# Refining a nanobody against the toxin RelE

The target is the addiction module toxin RelE, from the Terrabacteria group: MSVTFGKRGCEALLRKHPGLKARVAAAVESQIAHGLFKSKFATTERWEGQPIWECRVNEASAGSVRAAFSVRDGTAAVIYLSPTLQKRAFTAELNRFLRRRP

The starting binder is a nanobody (VHH) of 122 residues: QVQLVETGGGLVQPGGSLRLSCTASGYTIRDYTSNWVRQAPGKGLEWLSGIMPDGGAAYYVDSVKGRFTISRDNAKNTLYLQMNSLQPDDTAVYFCARDDDDDDDDEDKKYWGQGTQVTVSS

Co-folded model of the target and the binder:
């Protein structure tokens, strides 16, 4: 299982919290290994034609964060990380992020 | 209270078809993401398909894409899974589940039905 991190959506938080990348990768891998049965869609929007899933991740420096990820061909792409935990607020943030062009 | 009841399971030969139904009560099915999940004998739960509110965008795990179709009848408050080209490894208990969109930070919740057995055997 390969987990990639989108630079625009992830780099700021990953730089602030050096242990976060490993914890997010492990959480995403665990959800995929368990068949995504507890996973929820993060938004009604798509990433490269795929649904966008979300999960919460705990890390010592960052506390709790939410991660948005997609899965395609055995690869998980983490699209967006945020300390915003409230589901509606996270989804609104994610949708604004998705609509902005790099 | 929120309840989900699956029906339509049964015994079918390989290559056959079956339609599962999931009747929701205590909420309006149109307003929430609904899912189908299965558990094969001796295996863990596997998400199969989901259908979003408004416009009904549908998603599938690769292993069922092209064979299974999720749909919703809002007038009957019922979710469906049409399963075609069934094979023995589709044998499982099939559950419907609704995502919980509440802002509760304590746990990740879905509402689940009791499941219906599908057996694909010669």

The site consists mostly of RelE loops. Target Phe41 meets binder Thr33, Trp47, Met52 and Tyr59, while target Phe37 rests against Leu45 and Trp112 of the binder's framework. CDR3, the nanobody's third binding loop, is rich in aspartate and forms salt bridges with target Arg56, Lys87 and Arg88. Residues are numbered sequentially along each chain, without an antibody numbering scheme.

Every structure and effect described here is a computed prediction, not a measurement. Each mutant is compared with its parent, the best design up to that point.

## The acidic CDR3 loop

The change p.Asp100Leu is a predicted loss for binding. In the parent, binder Asp100 makes a backbone hydrogen bond with target Lys40, but the mutant cannot be placed reliably on RelE. Leucine can form the same backbone bonds as aspartate, so that contact alone does not explain the loss. Asp100 stays.

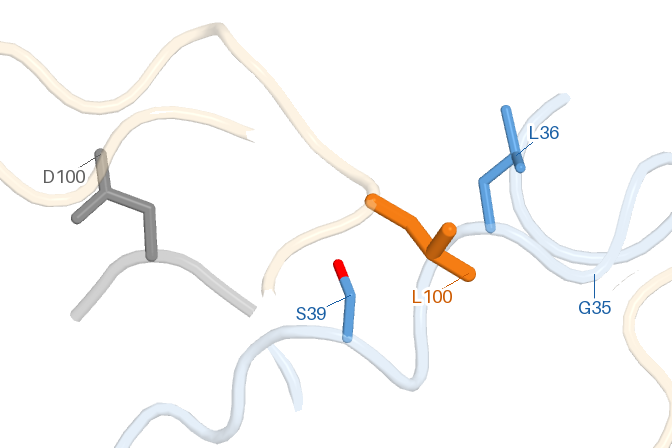
The p.Asp100Leu change near target Gly35, Leu36 and Ser39, with the parent laid onto the mutant's pose, the old side chain gray, the new one orange and target residues blue. Only one of the repeated predictions is pictured each time, with dashes for its possible hydrogen bonds; the text follows the consensus of the predictions, so the two can differ.

For p.Asp105Gly, the computed verdict is neutral for binding. The salt bridge from binder Asp105 to target Arg56 gives way to a backbone hydrogen bond from glycine to the same arginine. Either the new bond compensates or the charge pair contributes little, as is common for salt bridges exposed to water. The parent is kept.

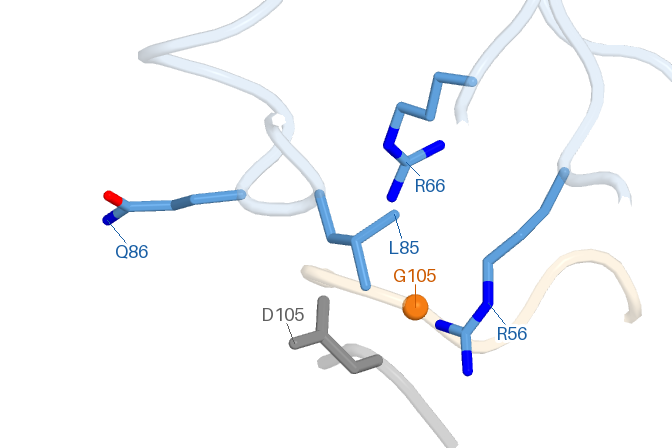
The p.Asp105Gly change with target Arg56, Arg66, Leu85 and Gln86.

Against RelE, the mutant combining p.Asp99Arg and p.Asp108Gly is expected to perform worse than the parent. Binder Asp99 originally lies against target Lys40, and binder Asp108 grazes target Lys38. The mutant has no dependable pose. An arginine beside a lysine could be repelled, and glycine could make the loop floppier, but the effects cannot be separated. Neither change is kept.

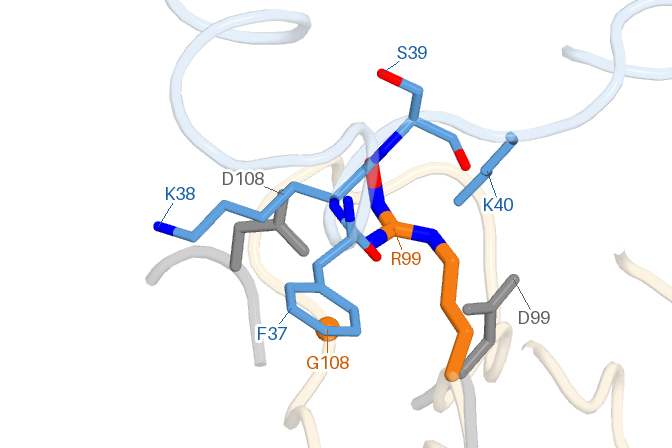
The p.Asp99Arg and p.Asp108Gly changes near target Phe37, Lys38, Ser39 and Lys40, with the parent overlaid on the mutant's pose.

## The Phe41 patch and the surrounding binder loops

With p.Gly50Ile and p.Asp108Glu together, predicted target engagement is reduced. In the parent, binder Gly50 in CDR2 just reaches target Phe41, and binder Asp108 just reaches target Lys38. A branched isoleucine might crowd the phenylalanine, but the mutant's placement is too uncertain to show this, and the longer acid at 108 may also matter. Both changes are dropped.

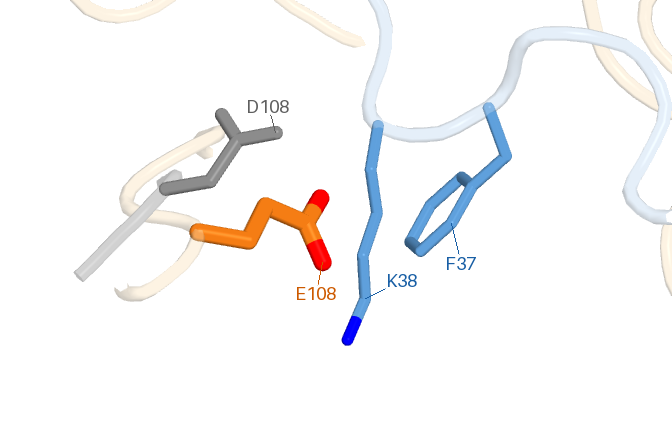
The p.Asp108Glu change near target Phe37 and Lys38, with the parent overlaid on the mutant's pose.

When p.Tyr59His is paired with p.Glu107Asp, the modelled grip on the target tightens. Binder His59 keeps the tyrosine's packing against target Phe41, Arg46 and Pro51, although the hydrogen bond to Arg46 disappears. Binder residue 107 has no consistent contact in either form, and binder Asp105 gains a salt bridge to target Arg66. The smaller ring may fit the patch better, but this mutant alone cannot assign the credit. Both changes enter the parent.

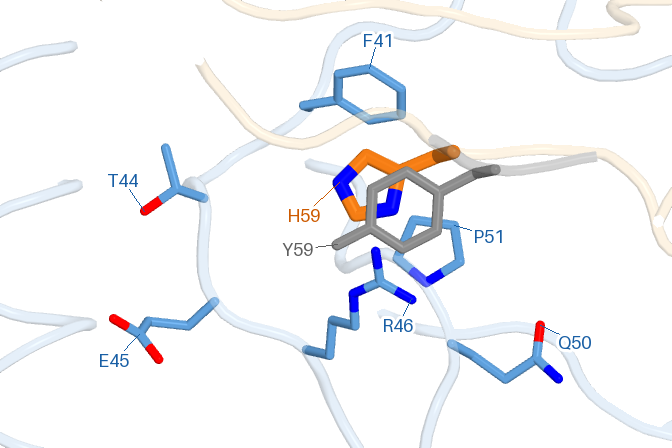
The p.Tyr59His change with target Phe41, Thr44, Arg46 and Pro51.

With the new parent as the baseline, p.Asp31Glu leaves predicted affinity about level. Neither acid at this CDR1 position holds a contact with RelE, so the extra methylene has little to act on. The salt bridge between binder Asp105 and target Arg66 is lost at no evident cost, which suggests it matters little. The change is not adopted.

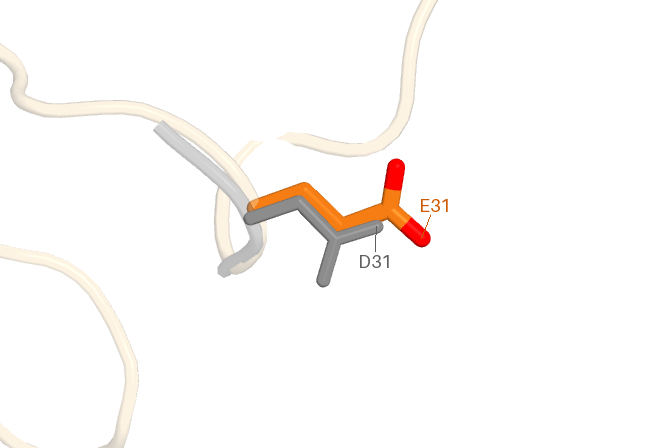
The p.Asp31Glu change, with no target residue near enough to draw.

The change p.Asp108Gln is a predicted gain for binding. In this parent, binder Asp108 has no lasting target contact, whereas glutamine brushes target Gln31 and Lys38. Such light contacts are a thin explanation. A neutral amide may also ease repulsion within the very acidic CDR3 while keeping the position polar. Gln108 is carried forward.

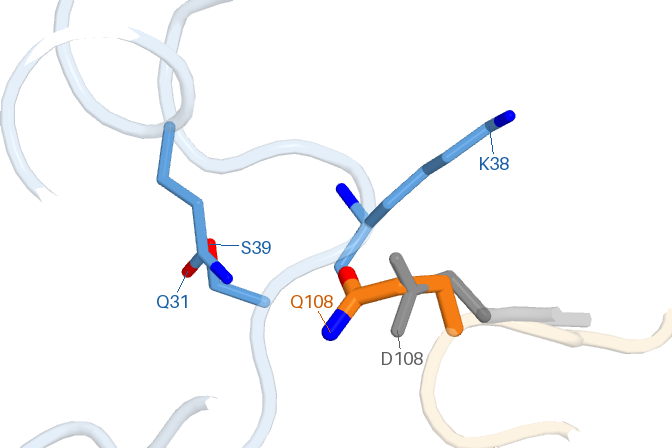
The p.Asp108Gln change with target Gln31, Lys38 and Ser39.

Together, p.His59Gln and p.Gln108Glu are computed to destabilize binding. Binder Gln59 still lies against target Phe41 and Pro51 but no longer against Arg46. Binder Glu108 keeps a faint touch on target Lys38 and loses the one on Gln31. New hydrogen bonds, from binder Asp62 to target Gln50 and from binder Lys65 to the backbone of target Gly49, do not make up the difference. The missing ring, the restored negative charge or both could be responsible, and the parent stands.

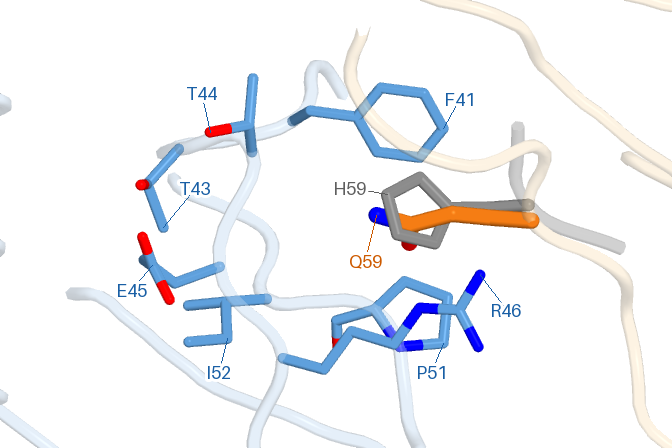
The p.His59Gln change with target Phe41, Thr44, Arg46 and Pro51.

The mutant carrying p.Asp105Leu and p.Lys109Glu is predicted to perform worse than the parent. Binder Asp105 by now only skims target Arg56, and leucine settles more fully against it. Binder residue 109 has no stable contact before or after, while binder Lys110 gains a hydrogen bond to the backbone of target Phe37. These contacts do not account for the decline, though reversing a charge at 109 might disturb the loop's shape. Both changes are discarded.

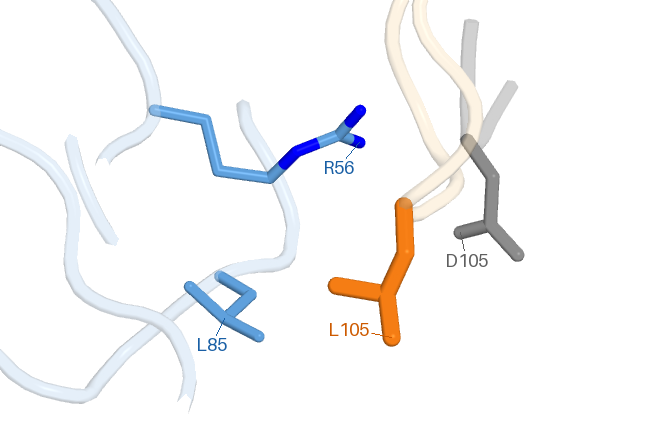
The p.Asp105Leu change with target Arg56 and Leu85.

## CDR2 beside target Thr44 and Arg46

The reversion p.His59Tyr reduces modelled target engagement. Both rings sit against target Phe41, Arg46 and Pro51, and tyrosine even adds a hydrogen bond to the backbone of target Thr44. Because binder Asp107 remains in place, this mutant isolates position 59 and shows that histidine is preferred in its own right. The bulkier tyrosine may be harder to accommodate, although the contacts do not show why. His59 stays.

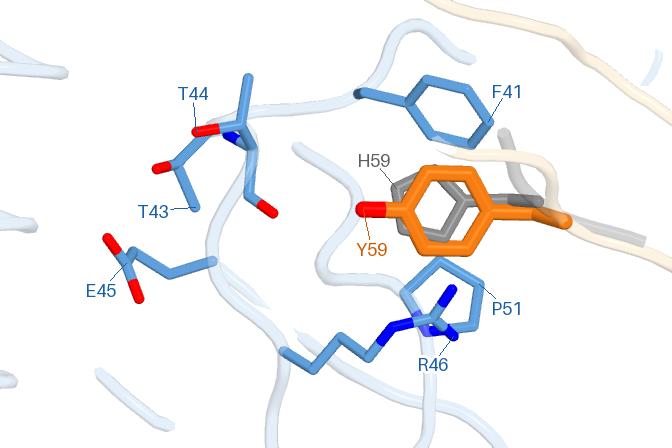
The p.His59Tyr change with target Phe41, Thr44, Arg46 and Pro51.

With p.Ala58Thr, the predicted grip on RelE tightens. Binder residue 58 makes a backbone hydrogen bond with target Arg46 in both forms, so no new contact explains the gain. Threonine is branched at its beta carbon and favors an extended backbone, which might steady the existing bond. Thr58 joins the parent.

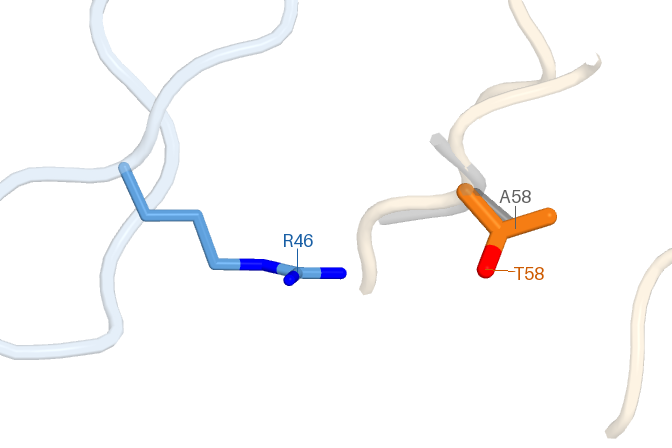
The p.Ala58Thr change with target Arg46.

Taking the Thr58 parent as the baseline, p.His59Tyr sharply lowers predicted affinity. Tyrosine again keeps the packing against target Phe41, Arg46 and Pro51 and bonds to the backbone of target Thr44, but this time binder Ala57 loses its contact with Thr44. The larger ring may make its bond at the expense of the neighboring stretch of CDR2, a reason to look beyond the changed residue. The parent keeps His59.

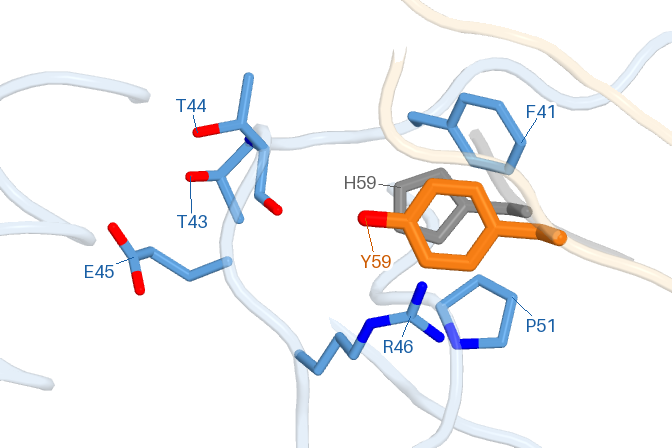
The p.His59Tyr change in the Thr58 parent, with target Phe41, Thr43, Thr44, Arg46 and Pro51.

## CDR3 along target Lys40 and Arg56

The change p.Asp100Asn is a large predicted loss for binding. Binder Asp100 is only in marginal contact with target Lys40 here, while asparagine makes a backbone hydrogen bond to it, so the contacts do not explain the result. Asparagine is close to aspartate in shape but, like the leucine tried earlier, has no charge. The acid may therefore matter through longer-range attraction to this basic surface or through the shape of the loop. Asp100 is retained.

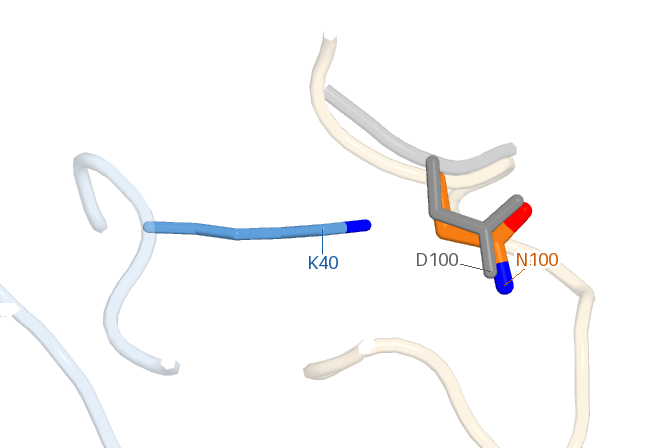
The p.Asp100Asn change with target Lys40.

The computed verdict on p.Asp104Tyr is neutral for binding. Binder Asp104 only grazes target Arg66, whereas tyrosine leans on target Gln86 and makes a backbone hydrogen bond with target Arg56. Binder Asp103 also gains a hydrogen bond to target Gln86 and packing against Gln86 and Lys87. The cost of ordering a flexible loop may offset these additions. The parent is unchanged.

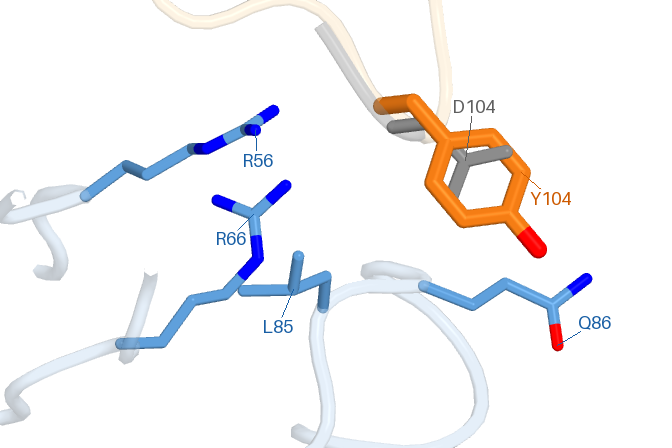
The p.Asp104Tyr change with target Arg56, Arg66, Leu85 and Gln86.

## Either side of target Phe41

Against the target, the p.Ala57Pro mutant is expected to perform better than the parent. Proline rests on target Thr44 as alanine does, and binder His59 gains a hydrogen bond to target Arg46. The proline ring restricts the backbone, plausibly holding CDR2 in a shape that suits this target loop. Pro57 is carried forward.

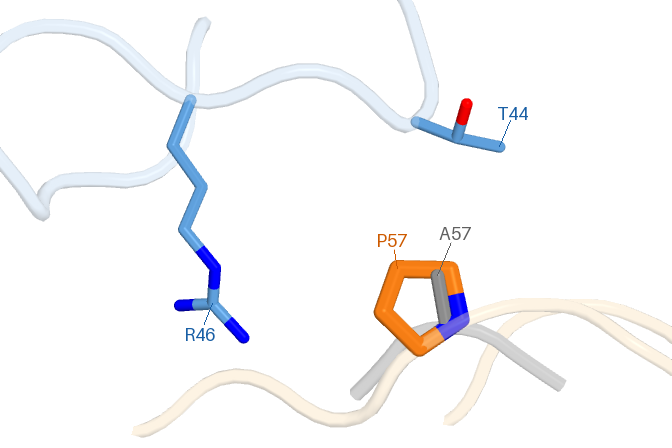
The p.Ala57Pro change with target Thr44 and Arg46.

With p.Asp99Trp, predicted target engagement is greatly reduced. Binder Asp99 lies against target Lys40 in the parent, and no trustworthy pose emerges for the mutant. Tryptophan, like the arginine tried here alongside another change, adds bulk and removes a negative charge beside the lysine. Either effect could be the cause, and Asp99 stays.

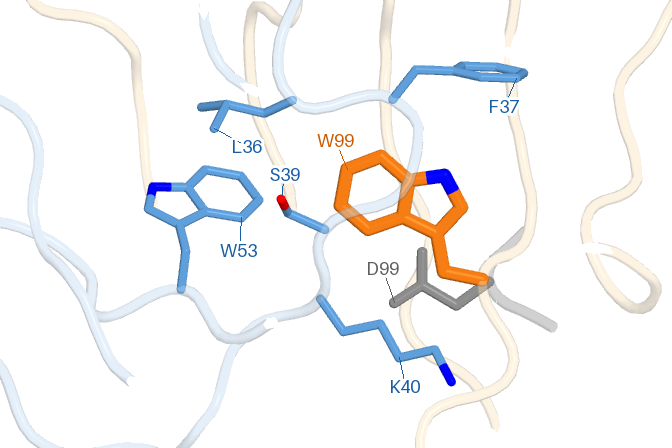
The p.Asp99Trp change near target Leu36, Phe37, Ser39, Lys40 and Trp53, with the parent overlaid on the mutant's pose.

## The whole interface

The best design carries p.Ala57Pro, p.Ala58Thr, p.Tyr59His, p.Glu107Asp and p.Asp108Gln. It is predicted to bind far better than the starting nanobody, and its interface is modelled with confidence.

Its sequence is: QVQLVETGGGLVQPGGSLRLSCTASGYTIRDYTSNWVRQAPGKGLEWLSGIMPDGGPTHYVDSVKGRFTISRDNAKNTLYLQMNSLQPDDTAVYFCARDDDDDDDDDQKKYWGQGTQVTVSS

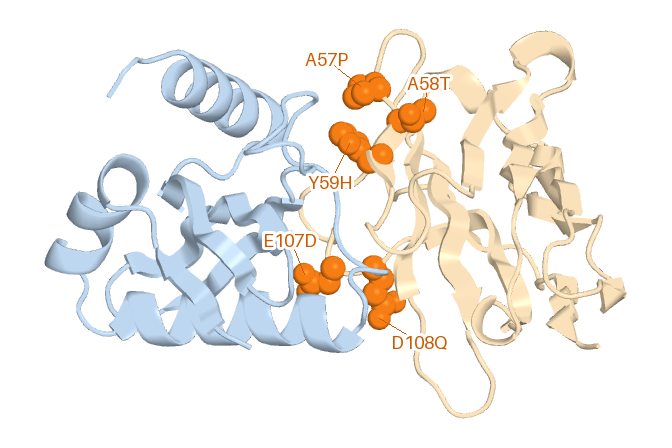
The whole final complex, with RelE pale blue, the nanobody pale orange and the side chains that differ from the start as orange spheres.

The predictions favor a binder that covers target Phe37 and Phe41. Binder Val37, Leu45 and Trp112 meet the first, while binder Thr33, Trp47, Met52 and His59 surround the second, with Trp47 also bonding backbone to backbone with target Gly35. Of these binder positions only 59 is varied, and it prefers the compact histidine ring. Beside it, proline at 57 and threonine at 58 suit target Thr44 and Arg46, possibly by steadying CDR2.

In CDR3, the predictions favor small acidic side chains at 99 and 100, near target Lys40, and a neutral glutamine at 108, against target Lys38. Binder Lys109, which in the best design hydrogen-bonds to the backbone of target Phe37 and Ser39, seems worth keeping. Binder positions 31, 104 and 105 each tolerate the single change tried, and Asp107 is never tested alone. The changes to avoid are bulky replacements for Asp99, loss of the acid at 100 and a return to tyrosine at 59, even when the new residue offers an extra hydrogen bond.